Replacements in an antibody Fv modelled against a phytoplasma DUF2963 protein

The target is a DUF2963 domain-containing protein from Candidatus Phytoplasma sp. AldY-WA1.

Target sequence, possibly a single domain of the protein: MKFKKHTRKHGYKIIEEYNSNNQLIKQTTYYTDDKTIWYITEYNEHGKLIKETTYNFDGTINCIKEFNEDKKIIKKTCYYFNYKTI

Starting Fv, with heavy and light chains each numbered sequentially: VH: EVQLQQSGPDLVKPGASVKISCKTSGYTFTNYVMHWVKQSHGKSLEWIGGIYPKKDATSYNQKFKDKATMTVDKSSSTGYMELRSLTSEDSAVYYCTRSPVNPSSLYAFDYWGQGTLVTVSS VL: DIQMTQTTSSLSASLGDRVTITCSASQGIDYMLNWYQQKPDGTVKLLIYYASKLHSGVPSRFSGSGSGTDYSLTISNLEPEDIATYYCQQYDSLVWTFGGGTKLEIK

This is the structural model for those sequences.
Amino acid sequence: MKFKKHTRKHGYKIIEEYNSNNQLIKQTTYYTDDKTIWYITEYNEHGKLIKETTYNFDGTINCIKEFNEDKKIIKKTCYYFNYKTI
Amino acid sequence: EVQLQQSGPDLVKPGASVKISCKTSGYTFTNYVMHWVKQSHGKSLEWIGGIYPKKDATSYNQKFKDKATMTVDKSSSTGYMELRSLTSEDSAVYYCTRSPVNPSSLYAFDYWGQGTLVTVSS
Amino acid sequence: DIQMTQTTSSLSASLGDRVTITCSASQGIDYMLNWYQQKPDGTVKLLIYYASKLHSGVPSRFSGSGSGTDYSLTISNLEPEDIATYYCQQYDSLVWTFGGGTKLEIK
Repeated sequence: MKFKKHTRKHGYKIIEEYNSNNQLIKQTTYYTDDKTIWYITEYNEHGKLIKETTYNFDGTINCIKEFNEDKKIIKKTCYYFNYKTI
Repeated sequence: EVQLQQSGPDLVKPGASVKISCKTSGYTFTNYVMHWVKQSHGKSLEWIGGIYPKKDATSYNQKFKDKATMTVDKSSSTGYMELRSLTSEDSAVYYCTRSPVNPSSLYAFDYWGQGTLVTVSS
Repeated sequence: DIQMTQTTSSLSASLGDRVTITCSASQGIDYMLNWYQQKPDGTVKLLIYYASKLHSGVPSRFSGSGSGTDYSLTISNLEPEDIATYYCQQYDSLVWTFGGGTKLEIK
């Protein structure tokens, strides 16, 4: 990671992280409280989405999705039924 | 018994604003996310957004980000949605509903208000 | 956004019939699908959550099934109180979306 850029889009706080080639590798988007993470997207060195982590309103993890180069989900871990079924 | 009771119907002029209330009872208001849903005449349901009263955290459908503002009053267990710059396209029934804050065995809009009809005169 | 499609907008059936309402998503949603009933007076109730789980107080004649992109709601023994419009809803994507609804009529 080379640098972070703070931005705001549609009222949401966003932190963007770039590599040494000025390519976006990670974006963190917050709920409107500017404290609770809403979702995180991660990109490879070719600008392709490889991972998305979404969070519930209380800050706990909702789902983690991993993608192939065609933007198809290859792995998905959600903390719904599996998290609470024991 | 969980209840979400909405304010009565509104007839309003173009360009005006309207504020719809959703008074809740039968559950701990701050433990659930309140959501708002639009149903245009003869059309499907559209999620507008959700607000978590404990943190004042909101998430909006981007389609409604510049139209709707959600707020809560924790002391009265009441949520509000204000619609501004009204046009005929805003004429619809608006519902409040709730969901759990995070998944457990159920993650859905399990209880709904009765709906509030908003009519924007031409 | 994930598009939810209910291709049948209106359905007529007789009392006692088995009725199936379908819903398809523009991409896989991994059972993250709910079904709602809207009565003619506008009252909305949750029927089914997580594709197949029956909400408390919902009659056992209602059931849900499906996987991937294709889901269905079945009413095994149609009763007069089942006159309503039925909506599917996905919660896999960041913007939660509903199907267009299927209006169920008797006769």

All structures and binding outcomes described here are computed predictions, and none has been checked by experiment.

The first variant, heavy Val33Leu/light Asp30Asn, is a poorer predicted binder than the starting Fv, which serves as the template until a variant improves on it. In the template, heavy Val33 in CDR-H1 rests against target Phe57, and light Asp30 in CDR-L1 lies against target Lys76. The replacements enlarge the first side chain and remove a negative charge from the second. The variant cannot be placed reliably on the target, and either change could be responsible.

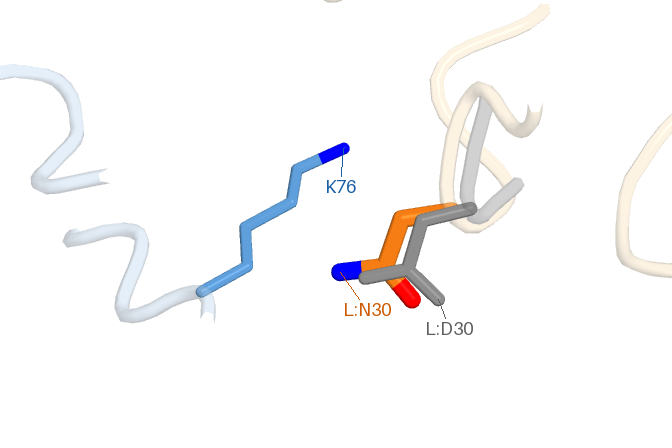
Light Asp30Asn near target Lys76, with the variant laid onto the template's pose; in the close-ups, old side chains are gray, new ones orange and target residues blue. In every panel, a dashed line is a polar contact in that particular model; the discussion ignores those that don't recur across predictions.

Heavy Asp56Gly leaves predicted binding unchanged. The CDR-H2 aspartate only grazes target Thr32, and the glycine makes similarly marginal contact with target Asp33. The side chain therefore appears to contribute little, and the template is kept.

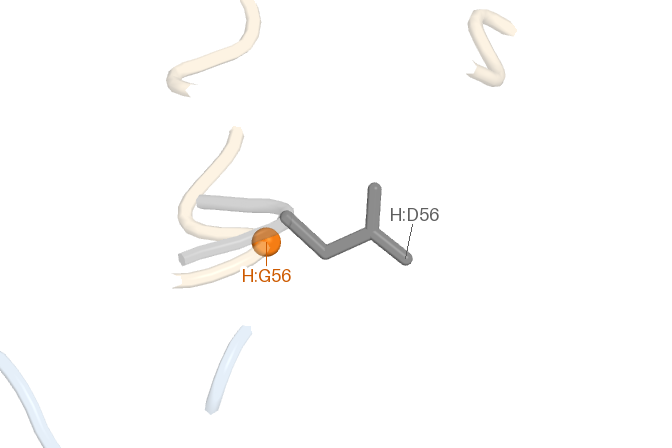
Heavy Asp56Gly, with no target residue near enough to be drawn.

With light Ile29Val/Tyr50Gly, predicted binding is again about the same, and neither replacement is adopted. Light Ile29 in CDR-L1 scarcely reaches target Lys76, whereas light Tyr50 in CDR-L2 lies against target Phe81. Glycine removes the tyrosine ring altogether, so this aromatic contact may be dispensable, although the variant's binding geometry is too uncertain to show how the loss is accommodated.

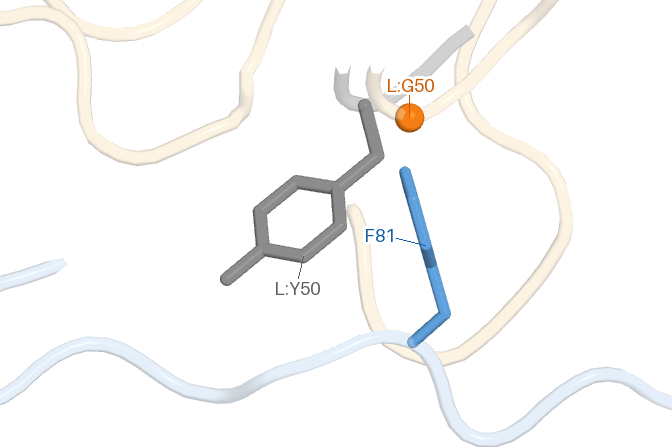
Light Tyr50Gly, shown with target Phe81.

Heavy Ala57Met/light Lys53Met is computed to be neutral. Heavy Ala57 in CDR-H2 contacts target Tyr31, and the longer methionine also reaches target Asp33, Thr36 and Phe57. Meanwhile, light Met53 lacks the contact that the lysine makes with target Phe81, and heavy Tyr52 loses its packing against target Asp58. The gains and losses may cancel, and the template stands.

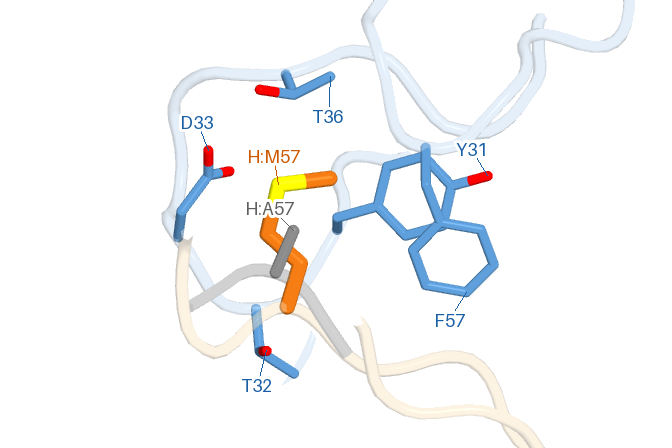
Heavy Ala57Met among target Tyr31, Thr32, Asp33, Thr36 and Phe57.

Heavy Ala57Arg/Thr58Ile makes no appreciable difference to predicted binding and is not carried forward. The arginine lies along target Tyr31, Thr36 and Phe57, forms a salt bridge with target Asp33, and hydrogen bonds to target Thr36 and the Phe57 backbone. Heavy Ile58 keeps a backbone hydrogen bond to target Thr32 but exchanges the threonine's side-chain bond for nonpolar contact. Packing between heavy Tyr52 and target Asp58 disappears, as does that between light Lys53 and target Phe81. Richer contacts at one position thus need not improve the whole interface.

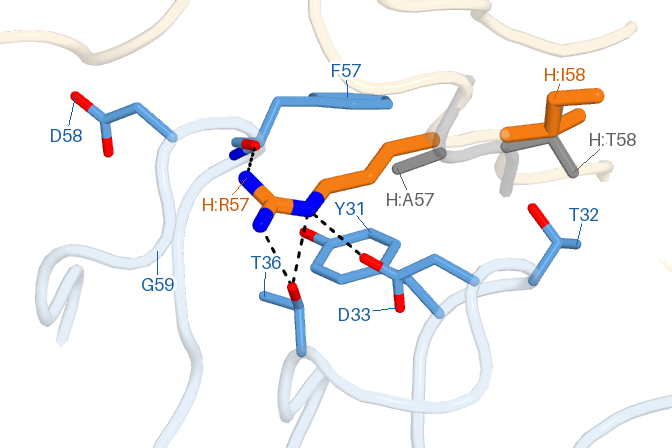
Heavy Ala57Arg/Thr58Ile with nearby target residues, including Tyr31, Thr32, Asp33, Thr36 and Phe57.

Predicted binding is reduced by heavy Asn102Tyr. This CDR-H3 asparagine sits against target Asn56 and Asp58 and hydrogen bonds to the latter. A compact amide suits these polar neighbours, and a bulky ring probably cannot reproduce its geometry, though no dependable model of the variant complex is obtained. The template retains asparagine.

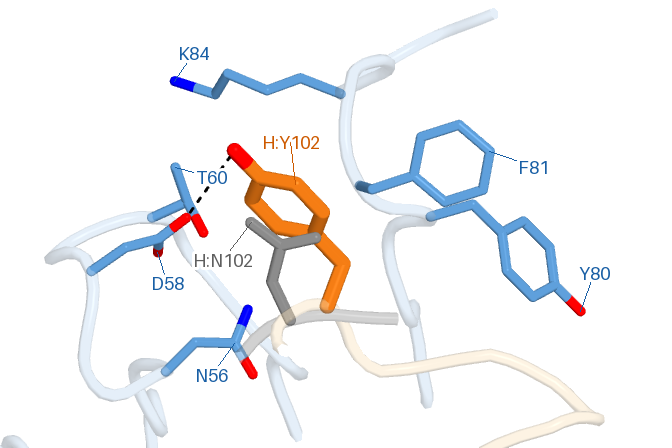
Heavy Asn102Tyr with target Asn56, Asp58, Thr60, Tyr80, Phe81 and Lys84.

Light Ile29Leu is computed to be unfavorable and is set aside. The isoleucine has only a glancing contact with target Lys76, and the variant has no well-defined placement, so the contacts do not explain the result. One possibility is that moving the side-chain branch alters the internal packing of CDR-L1. The valine tolerated earlier alongside light Tyr50Gly branches at the same carbon as isoleucine.

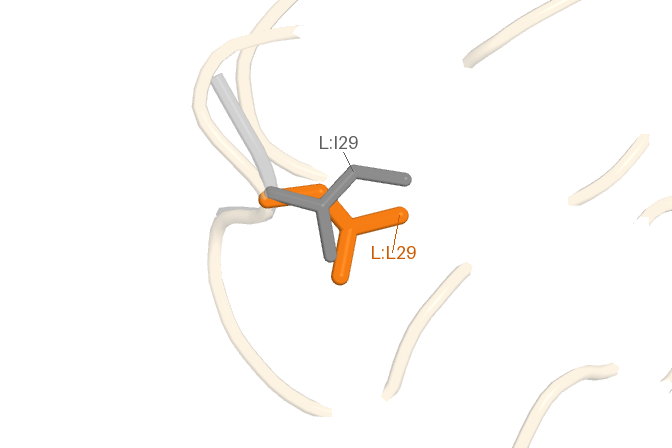
Light Ile29Leu, with no target residue within drawing distance.

Heavy Gly50Trp gives a poorer predicted binder, leaving the template as it is. The glycine in CDR-H2 is just within reach of target Phe57. The large indole of tryptophan may crowd that ring or the neighbouring antibody residues, but the variant's orientation on the target is too uncertain to confirm a clash.

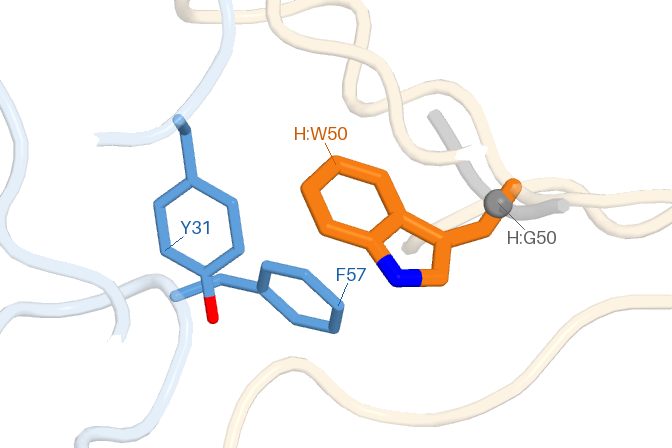
Heavy Gly50Trp beside target Tyr31 and Phe57.

Heavy Pro103Ser/Ala108Lys gives a better predicted binder. In CDR-H3, heavy Pro103 rests on target Tyr80. The serine instead hydrogen bonds to target Asn56 through both backbone and side chain, and also bonds to target Asn62 and the backbone of target Tyr79. Serine supplies a hydroxyl and a backbone NH, both absent from proline, which plausibly suit this polar patch. Heavy position 108 makes no persistent target contact as either alanine or lysine.

Elsewhere, heavy Ser104 pairs its backbone with that of target Tyr79, heavy Leu106 meets target Tyr80, and heavy His35 meets target Phe57, while light Tyr91 leaves target Tyr80. The new direct bonds belong to the serine, but the effects of the two replacements are not separated. Both enter the template.

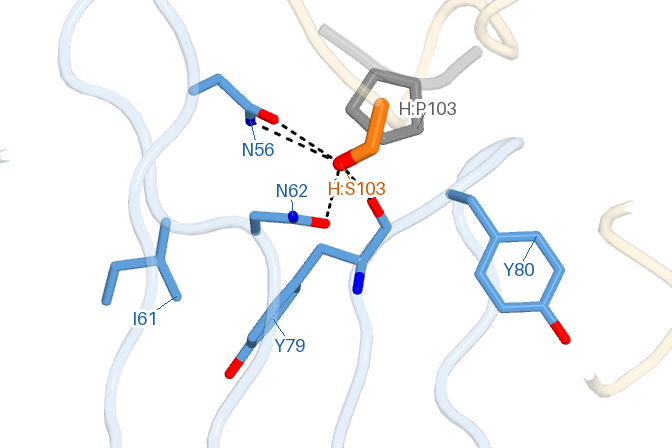
Heavy Pro103Ser with target Asn56, Ile61, Asn62, Tyr79 and Tyr80.

Against this template, heavy Val33Ile/Ser103Gly reduces predicted binding and is not retained. Heavy Ile33 still contacts target Phe57, but heavy Gly103 loses the serine's hydrogen bonds and only brushes target Tyr79, Tyr80 and Phe81. The Fv shifts on the target, rearranging the CDR-H2 contacts and separating heavy His35 from target Phe57. This is consistent with an anchoring role for the serine, although the isoleucine may share in the effect.

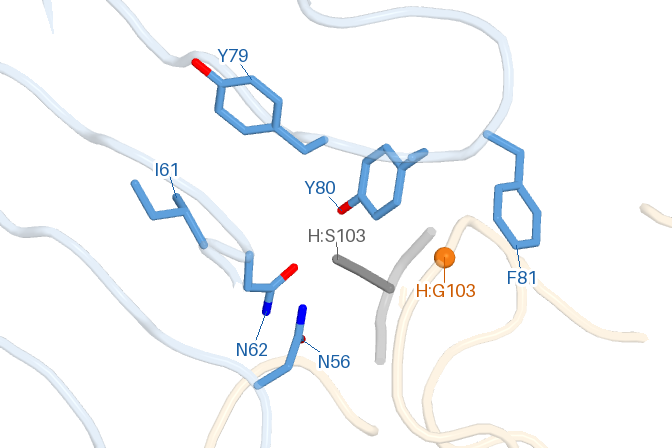
Heavy Ser103Gly with target Asn56, Ile61, Asn62, Tyr79, Tyr80 and Phe81.

Light Asp92Arg is computed to be strongly unfavorable. In the template, this CDR-L3 aspartate forms a salt bridge with target Lys76, with target Lys65 close by. Arginine brings a longer, positively charged side chain to these lysines, so repulsion and loss of the ion pair are likely causes. No reliable bound arrangement emerges, and the aspartate stays.

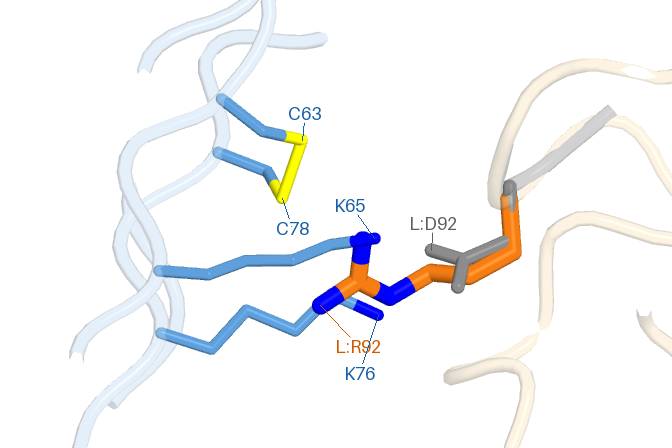
Light Asp92Arg, with the variant laid onto the template's pose, near target Cys63, Lys65, Lys76 and Cys78.

The variant heavy Thr58Tyr/light Trp96Val is a poorer predicted binder and is dropped. Heavy Tyr58 preserves the backbone hydrogen bonds and packing with target Thr32 but loses the bond made by the threonine hydroxyl. Light position 96 has no lasting target contact before or after, though the tryptophan could support the surrounding loops. Despite some new contacts elsewhere, heavy His35 and Ser59 part from target Phe57, and heavy Asn102 from target Asn56. The decline cannot be assigned to either replacement alone.

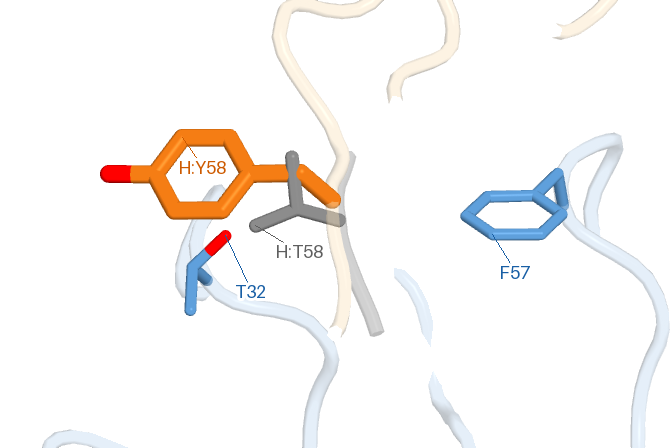
Heavy Thr58Tyr, shown with target Thr32 and Phe57.

Heavy Tyr107Leu greatly reduces predicted binding, so the tyrosine is kept. This CDR-H3 residue hydrogen bonds to target Asn56, which is also a partner of heavy Ser103. Leucine has neither the hydroxyl for that bond nor a flat ring to set beside target Phe57. Either loss may matter, and the variant complex is too poorly defined to distinguish them.

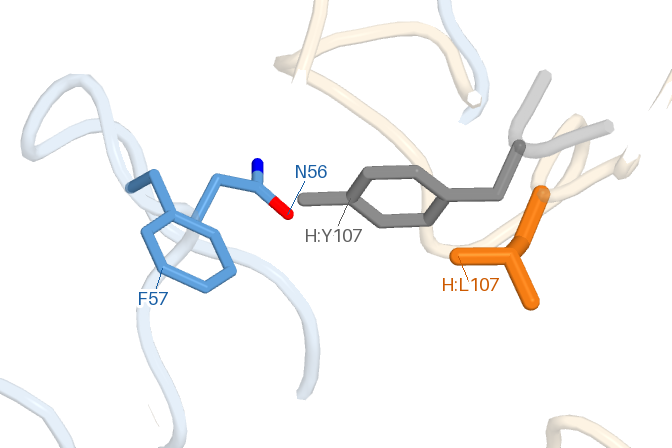
Heavy Tyr107Leu beside target Asn56 and Phe57.

Heavy Val33Trp yields a far poorer predicted binder and is also discarded. Valine offers a small hydrophobic surface to target Phe57. Tryptophan probably takes up room that the target ring needs, as suggested for heavy position 50, though there is no trustworthy bound structure in which to see this.

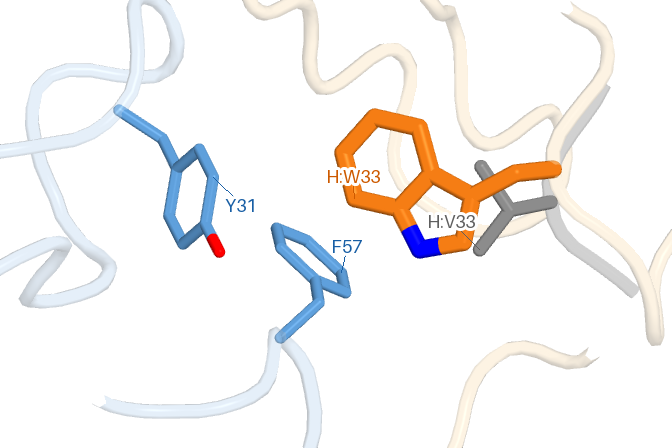
Heavy Val33Trp with target Tyr31 and Phe57.

Predicted binding is improved by heavy Gly50Ser. Where glycine hardly reaches target Phe57, serine packs against it, apparently being small enough to fit where tryptophan is not. Heavy Lys55 trades its hydrogen bond to the backbone of target Asp58 for bonds to target Thr36 and the Phe57 backbone, and heavy Ala57 gains contact with target Asp33. Heavy His35 and Tyr52 lose their packing against target Phe57 and Asp58, respectively. This variant becomes the template.

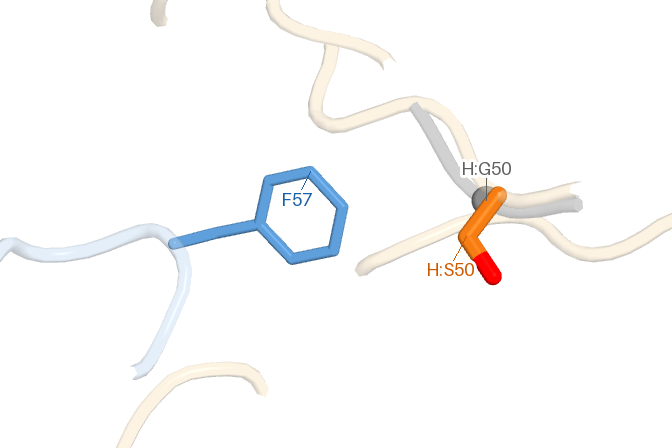
Heavy Gly50Ser next to target Phe57.

With light Asp92Ser, predicted binding is reduced. The serine keeps the backbone hydrogen bond to target Lys65, but the salt bridges that aspartate makes with target Lys65 and Lys76 in this template are gone. Together with the larger penalty for arginine, this suggests that the negative charge itself matters. Aspartate is retained.

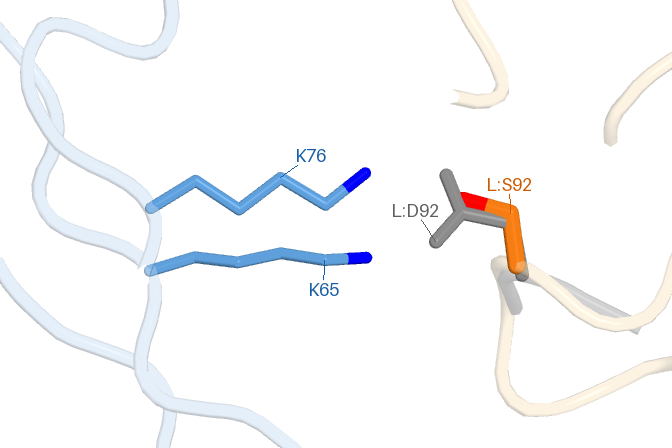
Light Asp92Ser with target Lys65 and Lys76.

Heavy Val33Leu/light Tyr50Leu leaves predicted binding essentially unchanged and is not adopted. Each leucine maintains its predecessor's packing, heavy Leu33 against target Phe57 and light Leu50 against target Tyr80. Heavy Tyr52 regains target Asp58, while heavy Ala57 loses target Tyr31. The tolerance of heavy Leu33 here hints that light Asp30Asn contributes to the first variant's decline, although the backgrounds differ.

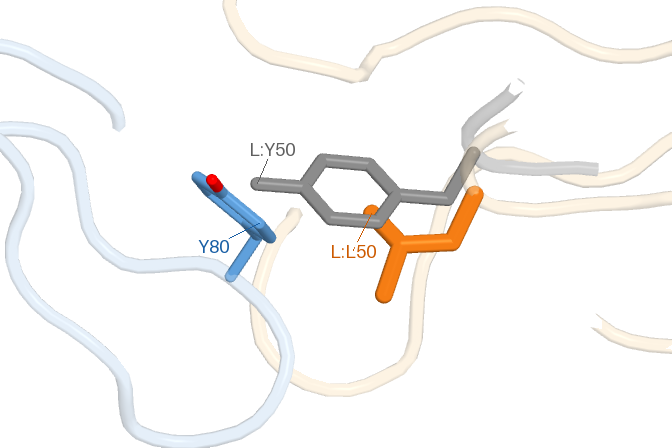
Light Tyr50Leu beside target Tyr80.

Heavy Asn31Asp/Ser50Gly is computed to be favorable and becomes the template. Heavy position 31 in CDR-H1 has no stable target contact with either side chain, and the restored heavy Gly50 again only skims target Phe57. Heavy His35 and Tyr52 recover their packing against target Phe57 and Asp58, respectively, and the heavy Asp56 backbone bonds to target Thr32. Heavy Lys55 loses its bond to target Phe57, and heavy Ala57 withdraws from target Asp33 and Phe57.

Because the reversion undoes an earlier gain, this variant differs only by heavy Asn31Asp from the template that precedes heavy Gly50Ser. That comparison points to the aspartate as the source of the benefit. Direct contacts do not explain it, but a change in loop conformation or longer-range attraction to the lysine-rich target is conceivable.

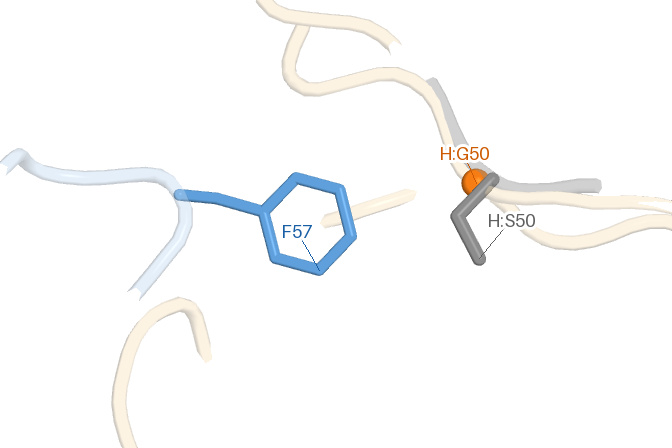
Heavy Ser50Gly next to target Phe57.

The best design overall carries heavy Asn31Asp/Pro103Ser/Ala108Lys with the original light chain. It is a far better predicted binder than the starting Fv, and its interface is modelled with confidence.

Final Fv sequence: VH: EVQLQQSGPDLVKPGASVKISCKTSGYTFTDYVMHWVKQSHGKSLEWIGGIYPKKDATSYNQKFKDKATMTVDKSSSTGYMELRSLTSEDSAVYYCTRSPVNSSSLYKFDYWGQGTLVTVSS VL: DIQMTQTTSSLSASLGDRVTITCSASQGIDYMLNWYQQKPDGTVKLLIYYASKLHSGVPSRFSGSGSGTDYSLTISNLEPEDIATYYCQQYDSLVWTFGGGTKLEIK

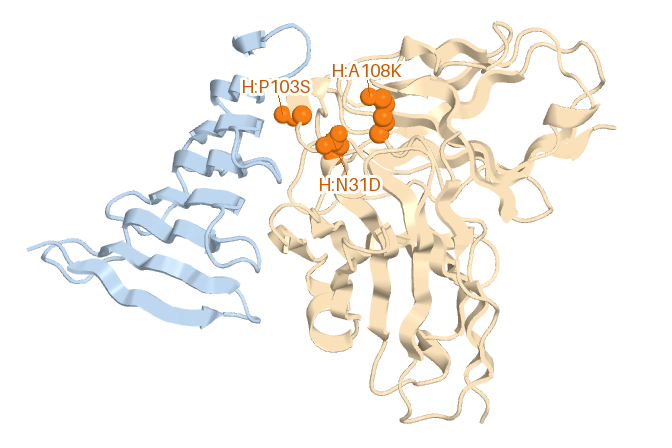
The whole final complex, with the target in pale blue, the Fv in pale orange and the side chains that differ from the start as orange spheres.

The predictions favor a binder that surrounds target Phe57 without crowding it and supplies hydrogen bonds to the flanking Asn56 and Asp58. Heavy Val33, His35, Tyr52 and Tyr107 provide the packing, with a modest aliphatic side chain suiting heavy position 33 and glycine or serine suiting heavy position 50. The favored polar partners are in CDR-H3: an amide at heavy 102, a small hydroxyl side chain at heavy 103 and tyrosine at heavy 107. Heavy Thr58 adds hydrogen bonds to target Thr32. Near target Lys65 and Lys76, the models prefer an acidic residue at light 92, and possibly at light 30. Heavy Leu106 and light Met32 and Tyr50 cover target Tyr80, though light position 50 appears permissive. Away from direct contact, aspartate is favored at heavy 31, while the separate value of heavy Lys108 is unknown.

The predictions disfavor tryptophan at heavy 33 or 50, tyrosine at heavy 102, leucine at heavy 107 or light 29, and removal or reversal of the charge at light 92. Longer side chains at heavy 57 add contacts but bring no predicted gain in the combinations examined.